# Reshaping a nanobody interface with a bacterial addiction module antitoxin

The surface that this nanobody covers on its target, a bacterial addiction module antitoxin, consists of an N-terminal strand and the helices that follow it. It mixes hydrophobic side chains, several of them leucines, with polar and charged groups.

Target sequence: MYTLLAKPAVEKDLYSINPKDLPALNEKIKSLMTQPRQSHTEKLRGTDGYRLRVGKYRILYEIDDKSKTVTVCKVLHRKEAYR

Starting nanobody: QVQLVESGGGLVQAGGSLRLSCAVSGRTLNVNAVGWFRQAPGKEREFVAGINWRDGRTYVADSAKGRFTISRDNAKNSVYLQMDSLKPEDTALYYCAAGPLYAPALARLADSYDYWGQGTQVTVSS

Computed backbone of the complex, before any changes:
């Protein structure tokens, strides 16, 4: 089981999200503790970063297997994640 | 294997104060958020306050702002809820809960918390 951390920017990202969408995001973020690499996870080229889709949002995160840590870096609206 | 034990509940007159305690024990490596919830008879459980277990940042529900304060004591592995200016509508069973991730927007979601105490009753008489 991995330790789950979030960068400070994620707190602001989540604060701006419609409350109705937060339960699904929360569930998916928590799932990274046991499944940091899921079938729908996309590894970002040239980085240690990963992207996971949740509805109209993208969760950007990093995995450190040595420390068994997943760090959530950003939560972006689908429109912003591709721009 | 995280265990939470609440204490400090009781009967108090309106306008009075109580301090609830939550002792956190066990495998706390993945505990990053501790929150207080309450449930009155016939009502849904509602969020009261939360604290970042690692750095002590807090978030308090609007219904409790200015009256309730959440804090922690690292030496005692405990989280406290100081309740001042109590009102009859604060009467409820108060639960302490612990979970893996602190974020204010997520703190109010019961599903953020994986471990729950048994609850301590707070009764506020008029």
């Amino acid at each position: 089981m991995y330790t789950l951390l979030a960068k400070p920017a994620v707190e602001k990202d989540l604060y701006s999200i419609n409350p109705k969408d937060l339960p699904a995001l929360n569930e998916k973020i928590k799932s990274l503790m046991t499944q940091p690499r899921q079938s729908h996870t996309e590894k970002l080229r040239g980085t240690d970063g990963y992207r996971l889709r949740v509805g109209k949002y993208r969760i950007l995160y990093e995995i450190d297997d040595k420390s068994k840590t997943v760090t959530v870096c950003k939560v972006l609206h689908r429109k912003e994640a591709y721009r | 294997q995280v265990q939470l034990v609440e204490s400090g509940g009781g009967l108090v007159q309106a306008g009075g104060s109580l301090r609830l305690s939550c002792a956190v024990s066990g495998r706390t490596l993945n505990v990053n958020a501790v929150g207080w919830f309450r449930q009155a008879p016939g009502k849904e459980r509602e969020f009261v306050a939360g604290i970042n277990w690692r750095d002590g940042r807090t978030y308090v529900a609007d219904s409790a702002k200015g009256r309730f304060t959440i804090s922690r004591d690292n030496a005692k592995n405990s989280v406290y809820l100081q309740m001042d200016s109590l009102k009859p509508e604060d009467t409820a069973l108060y639960y302490c809960a612990a979970g893996p991730l602190y974020a204010p927007a997520l703190a109010r979601l019961a599903d953020s918390y994986d471990y729950w105490g048994q609850g301590t009753q707070v009764t506020v008489s008029s």

The binder's CDR3 loop makes most of the initial contacts, lying against target L4, L5, L14, L22 and M33 and forming polar bonds with target N26 and K30. Each design is compared with the parent sequence, the best one found up to that point, and every mutation is in the binder. All structures and outcomes here come from computation, and none has been measured in an experiment.

## Design 1: N32D, D55S and A103L

N32 in CDR1 hydrogen-bonds to the backbone of target L4, D55 in CDR2 has no stable contact, and A103 in CDR3 only grazes target E11 and L14. Together the mutations are predicted to improve binding, and all are carried forward.

D32 loses the hydrogen bond and S55 stays unengaged, while L103 settles against target A6, V10 and L14. Better filling of this hydrophobic patch is a plausible reason, although the leucine is not tested alone.

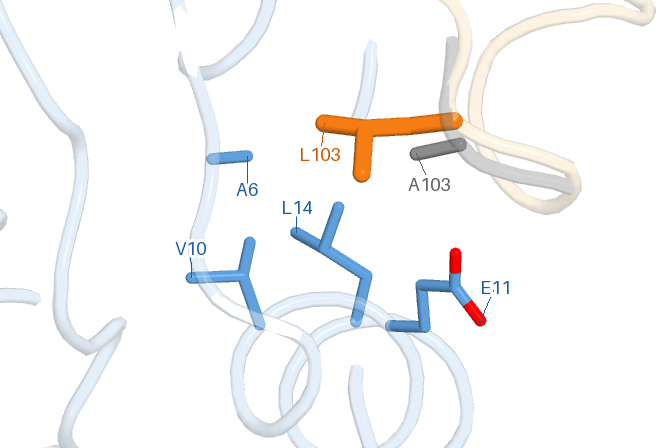
A103L beside target A6, V10, E11 and L14, with the old side chain in gray, the new one in orange and target residues in blue. In every panel, a dashed line is a polar contact in that particular model; the description keeps to bonds found in a majority of the models.

## Design 2: L103F

Phenylalanine replaces the leucine that touches target A6, V10 and L14. The predicted effect is strongly negative, and the parent sequence stands.

The binder can no longer be placed reliably on the target. A flat, rigid ring may fit the space between strand and helix less well than a branched aliphatic chain.

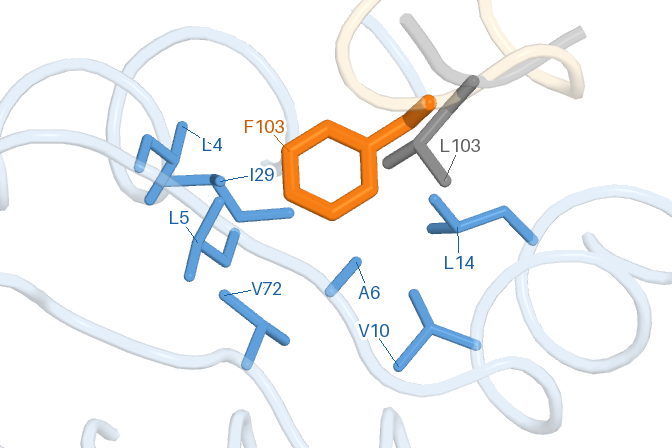
L103F with target L4, L5, A6, V10, L14, I29 and V72.

## Design 3: L101Y, L106Y and S112E

In CDR3, L101 lies along target L4, L5 and A6, L106 meets target L14, L22 and N26, and S112 hydrogen-bonds to that same N26. This design is predicted to bind far worse and is dropped.

No dependable binding mode emerges. The tyrosines may be too bulky or polar for these largely hydrophobic sites, and glutamate may disrupt the serine's bond, but the effects cannot be separated.

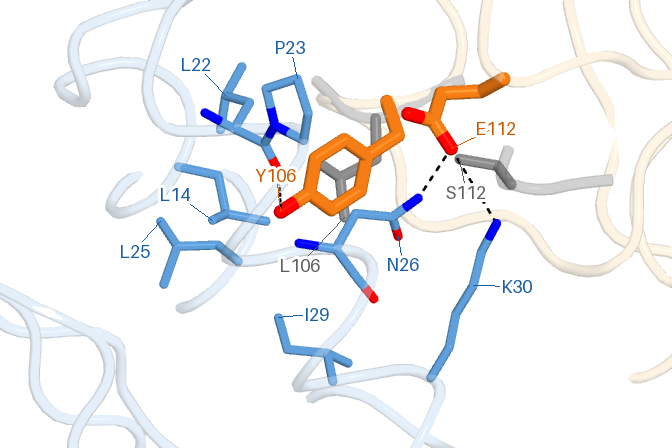
L106Y and S112E with target L14, L22, P23, L25, N26, I29 and K30.

## Design 4: L103Y

L103, resting on target A6, V10 and L14, becomes tyrosine. The mutation is predicted to be very harmful, so leucine stays.

The binder's placement is again uncertain. Because phenylalanine behaves likewise, the ring is a likelier cause than the hydroxyl.

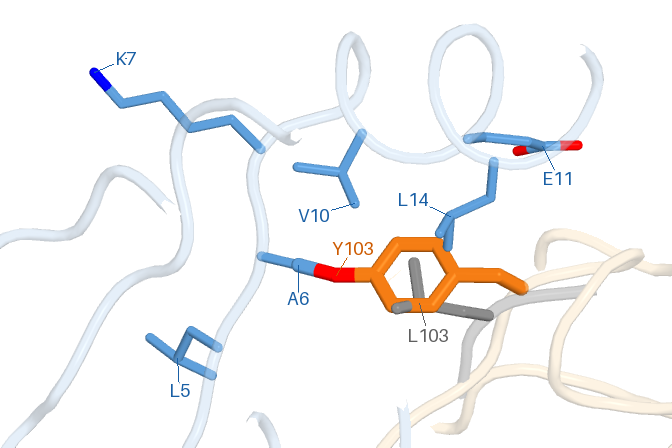
L103Y with target L5, A6, K7, V10, E11 and L14.

## Design 5: P104R

P104 in CDR3 sits against target E11. Arginine here is predicted to be beneficial and enters the parent sequence.

R104 makes a backbone hydrogen bond with target E11, and both leans on and hydrogen-bonds to target Y15. E11 also gains a backbone hydrogen bond with binder A105 and contact with binder L103, though it loses its salt bridge to binder R57. Replacing proline frees a backbone NH, which probably helps the loop engage E11 while the long side chain reaches Y15.

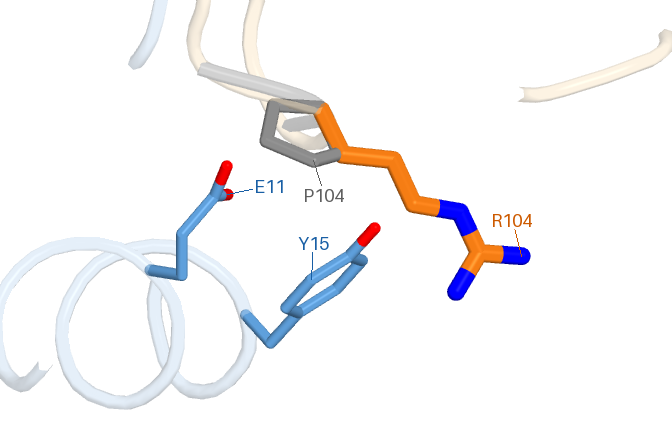
P104R with target E11 and Y15.

## Design 6: L103V and L106G

L103 now touches target A6, V10, E11 and L14, while L106 covers target L14, L22 and N26. Shortening both is predicted to impair binding severely, and neither mutation is kept.

The modelled complex is too uncertain to assign contacts. Lost hydrophobic burial is a likely cause, and glycine may also loosen the loop.

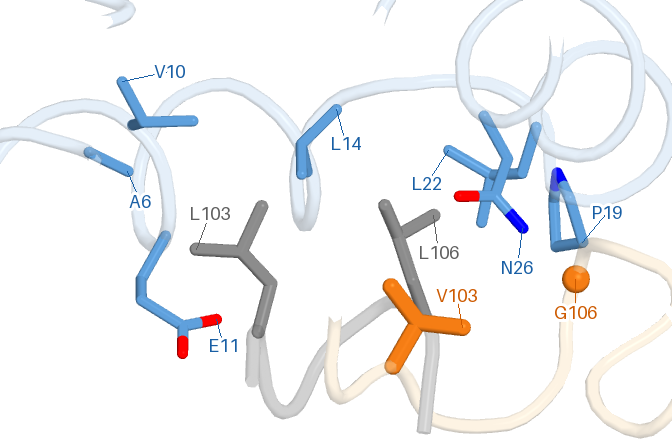
L103V and L106G, laid onto the earlier design's pose, with target A6, V10, E11, L14, P19, L22 and N26.

## Design 7: L29S

L29 in CDR1 makes no lasting contact with the target. Serine is predicted to be neutral, and the parent sequence is retained.

S29 has no steady partner either, which probably explains the tolerance.

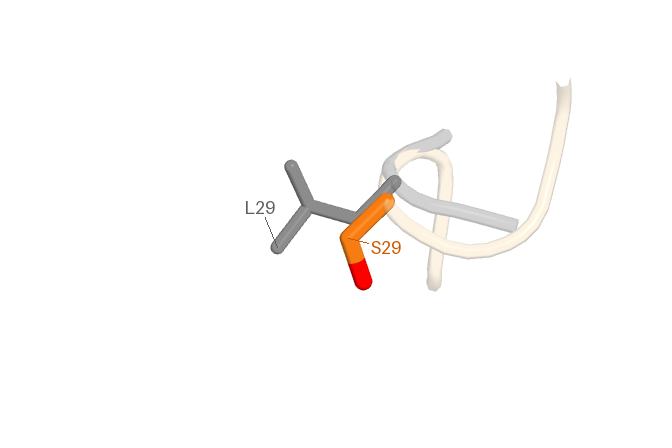
L29S, with no target residue close enough to be drawn.

## Design 8: R57K, L106M and D111Y

R57 in CDR2 is now unengaged, L106 contacts target L14, L22 and N26, and D111 in CDR3 has a backbone hydrogen bond with target K30. The combination is predicted to be highly deleterious and is discarded.

K57 remains free. M106 and Y111 keep the old contacts and add target L25 and P23, respectively, and binder R54 bonds to the backbone of target L4. However, binder L109 loses target P23 and N26. The new side chains may displace it, so added contacts need not mean a better fit.

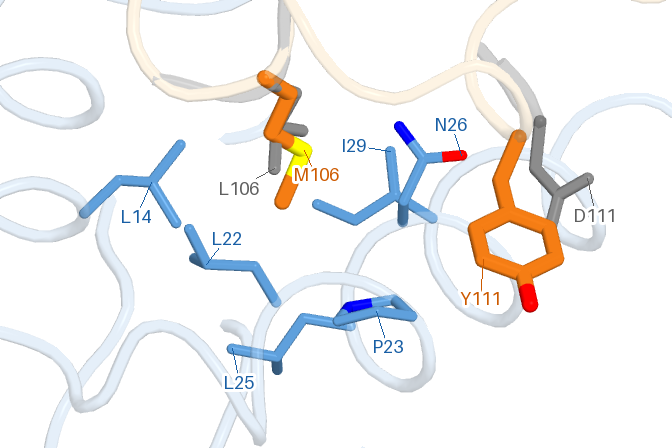
L106M and D111Y with target L14, L22, P23, L25, N26 and I29.

## Design 9: P100F and L103V

P100 in CDR3 rests on target K30 and M33, and L103 on target A6, V10, E11 and L14. The predicted effect is negative, leaving the parent sequence unchanged.

F100 trades target K30 for M1, and V103 no longer reaches target A6 or V10. Binder L101 also loses target A6, and binder R104 loses target Y15. Valine may underfill its site, or the phenylalanine may shift the loop.

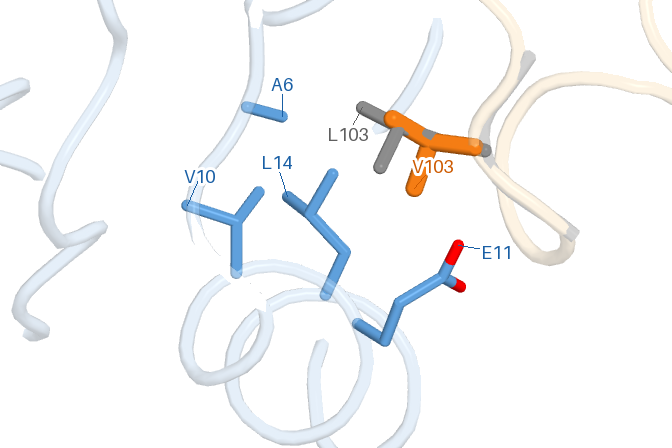
L103V with target A6, V10, E11 and L14.

## Design 10: R57Y and Y113F

R57 has no stable target partner, and Y113 in CDR3 only brushes target K30. The pair is predicted to bind much worse and is set aside.

Y57 is equally unengaged and F113 equally marginal, so the contacts do not explain this result.

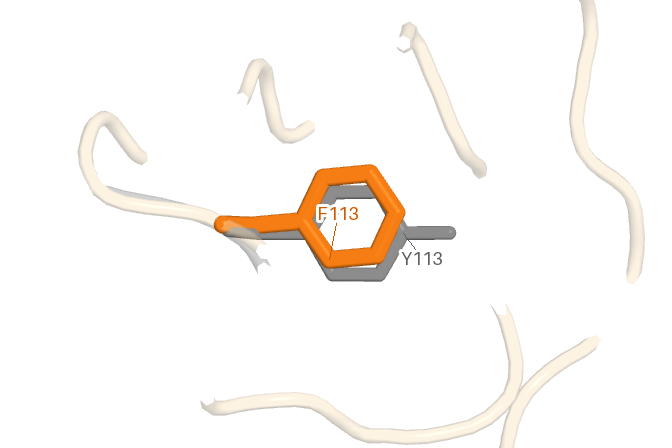
Y113F, with no target residue near enough to be drawn.

## Design 11: L101T and L103W

L101 covers target L4, L5 and A6, next to L103 on target A6, V10, E11 and L14. These mutations are predicted to impair binding greatly, and both leucines remain.

T101 keeps only a glancing contact with target L4. W103 holds the leucine's contacts and reaches target I29, but binder A105 loses its bond to target E11. A large ring can thus be accommodated in the model, though perhaps by distorting the loop, and threonine probably leaves the strand poorly covered.

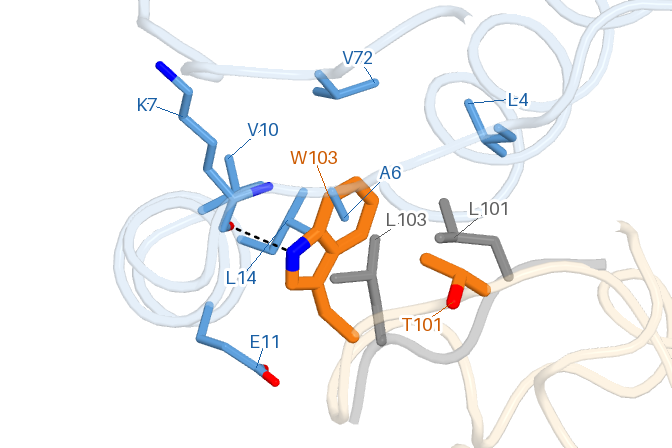
L103W and L101T with target L4, A6, K7, V10, E11, L14 and V72.

## Design 12: R104P and D111S

R104 engages target E11 and Y15, and D111 makes its backbone bond with target K30. The mutations are predicted to be harmful and are not adopted.

S111 keeps that bond and adds one to target N26. With proline back, the Y15 contacts and the loop's backbone bonds to E11 disappear, although binder R57 regains its salt bridge. This mirrors design 5, pointing to proline as the likely cause.

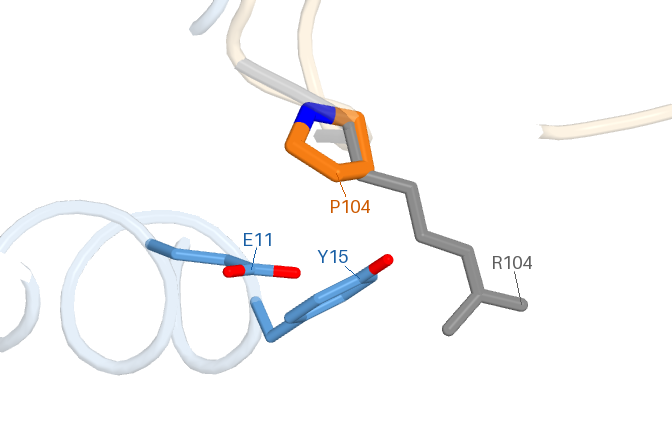
R104P with target E11 and Y15.

## Design 13: V34M and N52S

Neither V34 in CDR1 nor N52 in CDR2 touches the target consistently. The pair is predicted to be helpful, and this design becomes the parent sequence.

The new residues also stay off the target. Yet binder N30 now hydrogen-bonds to target T3 and touches M33, and binder R54 bonds to the backbone of target L4. One or both mutations may act indirectly, by positioning these loops against the strand.

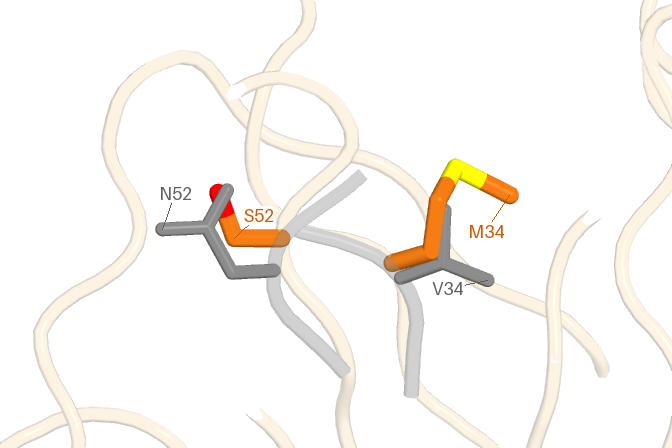
V34M and N52S, with no target residue close enough to be drawn.

## Design 14: R54S, R104Y and S112Q

R54 bonds to the backbone of target L4 and lies against L5, R104 holds target E11 and Y15, and S112 bonds to target N26. The predicted effect is sharply negative, so the parent sequence stays.

S54 leaves the strand, Y104 retains only the backbone bond with target E11, and Q112 merely skims target N26 and K30. Binder N30 gains target M1, but the lost hydrogen bonds and packing probably outweigh this.

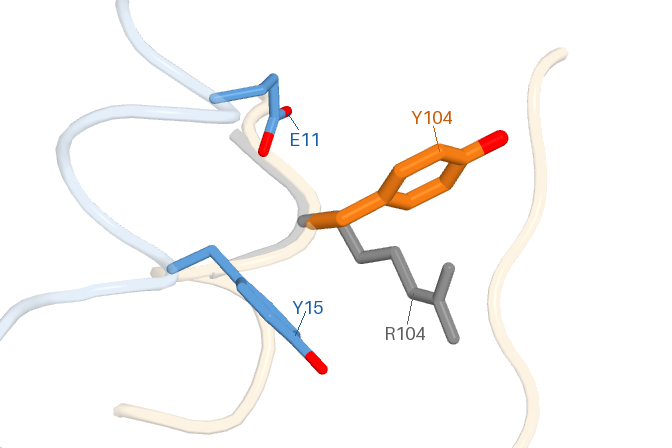
R104Y with target E11 and Y15.

## Design 15: P100V, A105V and D114S

In CDR3, P100 touches target K30 and M33, A105 bonds to target E11 and touches L14, and D114 forms a salt bridge with target K30. This design is predicted to bind worse and is not kept.

V100 retains only target M33, and S114 loses the salt bridge. V105 contacts target L14, Y15 and L22 but loses the E11 bond, while binder R104 lets go of Y15. Both crowding near Y15 and weaker engagement of K30 may contribute.

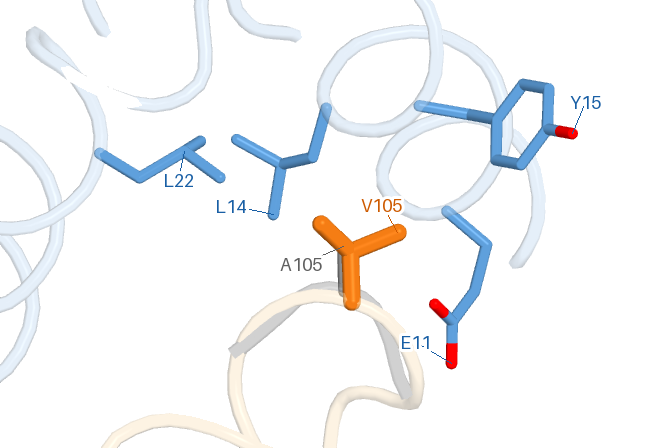
A105V with target E11, L14, Y15 and L22.

## Design 16: L101F and R104L

L101 spans target L4, L5 and A6, and R104 engages target E11 and Y15. The mutations are predicted to be strongly deleterious and are rejected.

F101 keeps target L4 and reaches I29 but gives up L5 and A6, although binder L103 picks up target A6. L104 preserves only the backbone bond with target E11. Like tyrosine, leucine seems unable to replace arginine against target Y15, though its effect cannot be separated from that of F101.

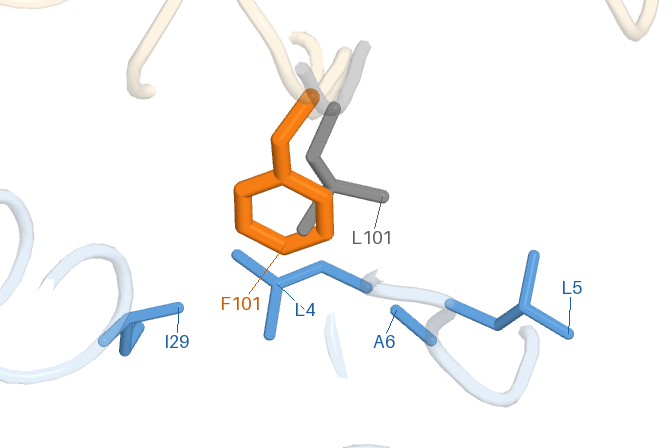
L101F with target L4, L5, A6 and I29.

## The final design: N32D, V34M, N52S, D55S, A103L and P104R

Design 13 is the best overall, combining its own mutations with those of designs 1 and 5. It is predicted to bind far better than the starting nanobody, and its interface is modelled with confidence.

Final sequence: QVQLVESGGGLVQAGGSLRLSCAVSGRTLNVDAMGWFRQAPGKEREFVAGISWRSGRTYVADSAKGRFTISRDNAKNSVYLQMDSLKPEDTALYYCAAGPLYLRALARLADSYDYWGQGTQVTVSS

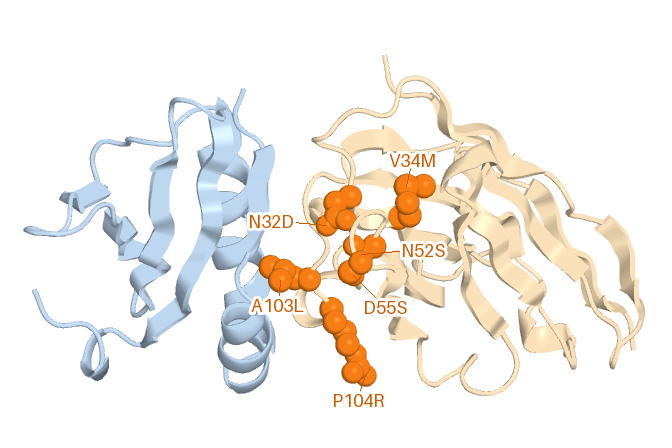
The final complex, with the target in pale blue, the binder in pale orange and the side chains that differ from the start as orange spheres.

## What this target wants from a binder

The predictions favor an aliphatic core in CDR3: L101 on the target strand at L4 to A6, L103 against target V10 and L14, and L106 and L109 around target L22 and N26. Of these, position 103 has the most direct evidence, since two single mutations test it.

Around the core, they favor arginine at 104 for target Y15, and a small residue at 105, with both positions making backbone bonds to target E11. Binder P100, D111 and the acidic D114 hold target K30, and the short, polar S112 bonds to target N26. Binder N30 and R54 hydrogen-bond to the strand, possibly aided by M34 or S52.

The predictions disfavor aromatic residues at 103 and proline at 104. More tentatively, because these mutations come in groups, they argue against replacing the leucines at 101 and 106, shortening 103, enlarging 105, or giving up the polar contacts with target Y15, N26 and K30.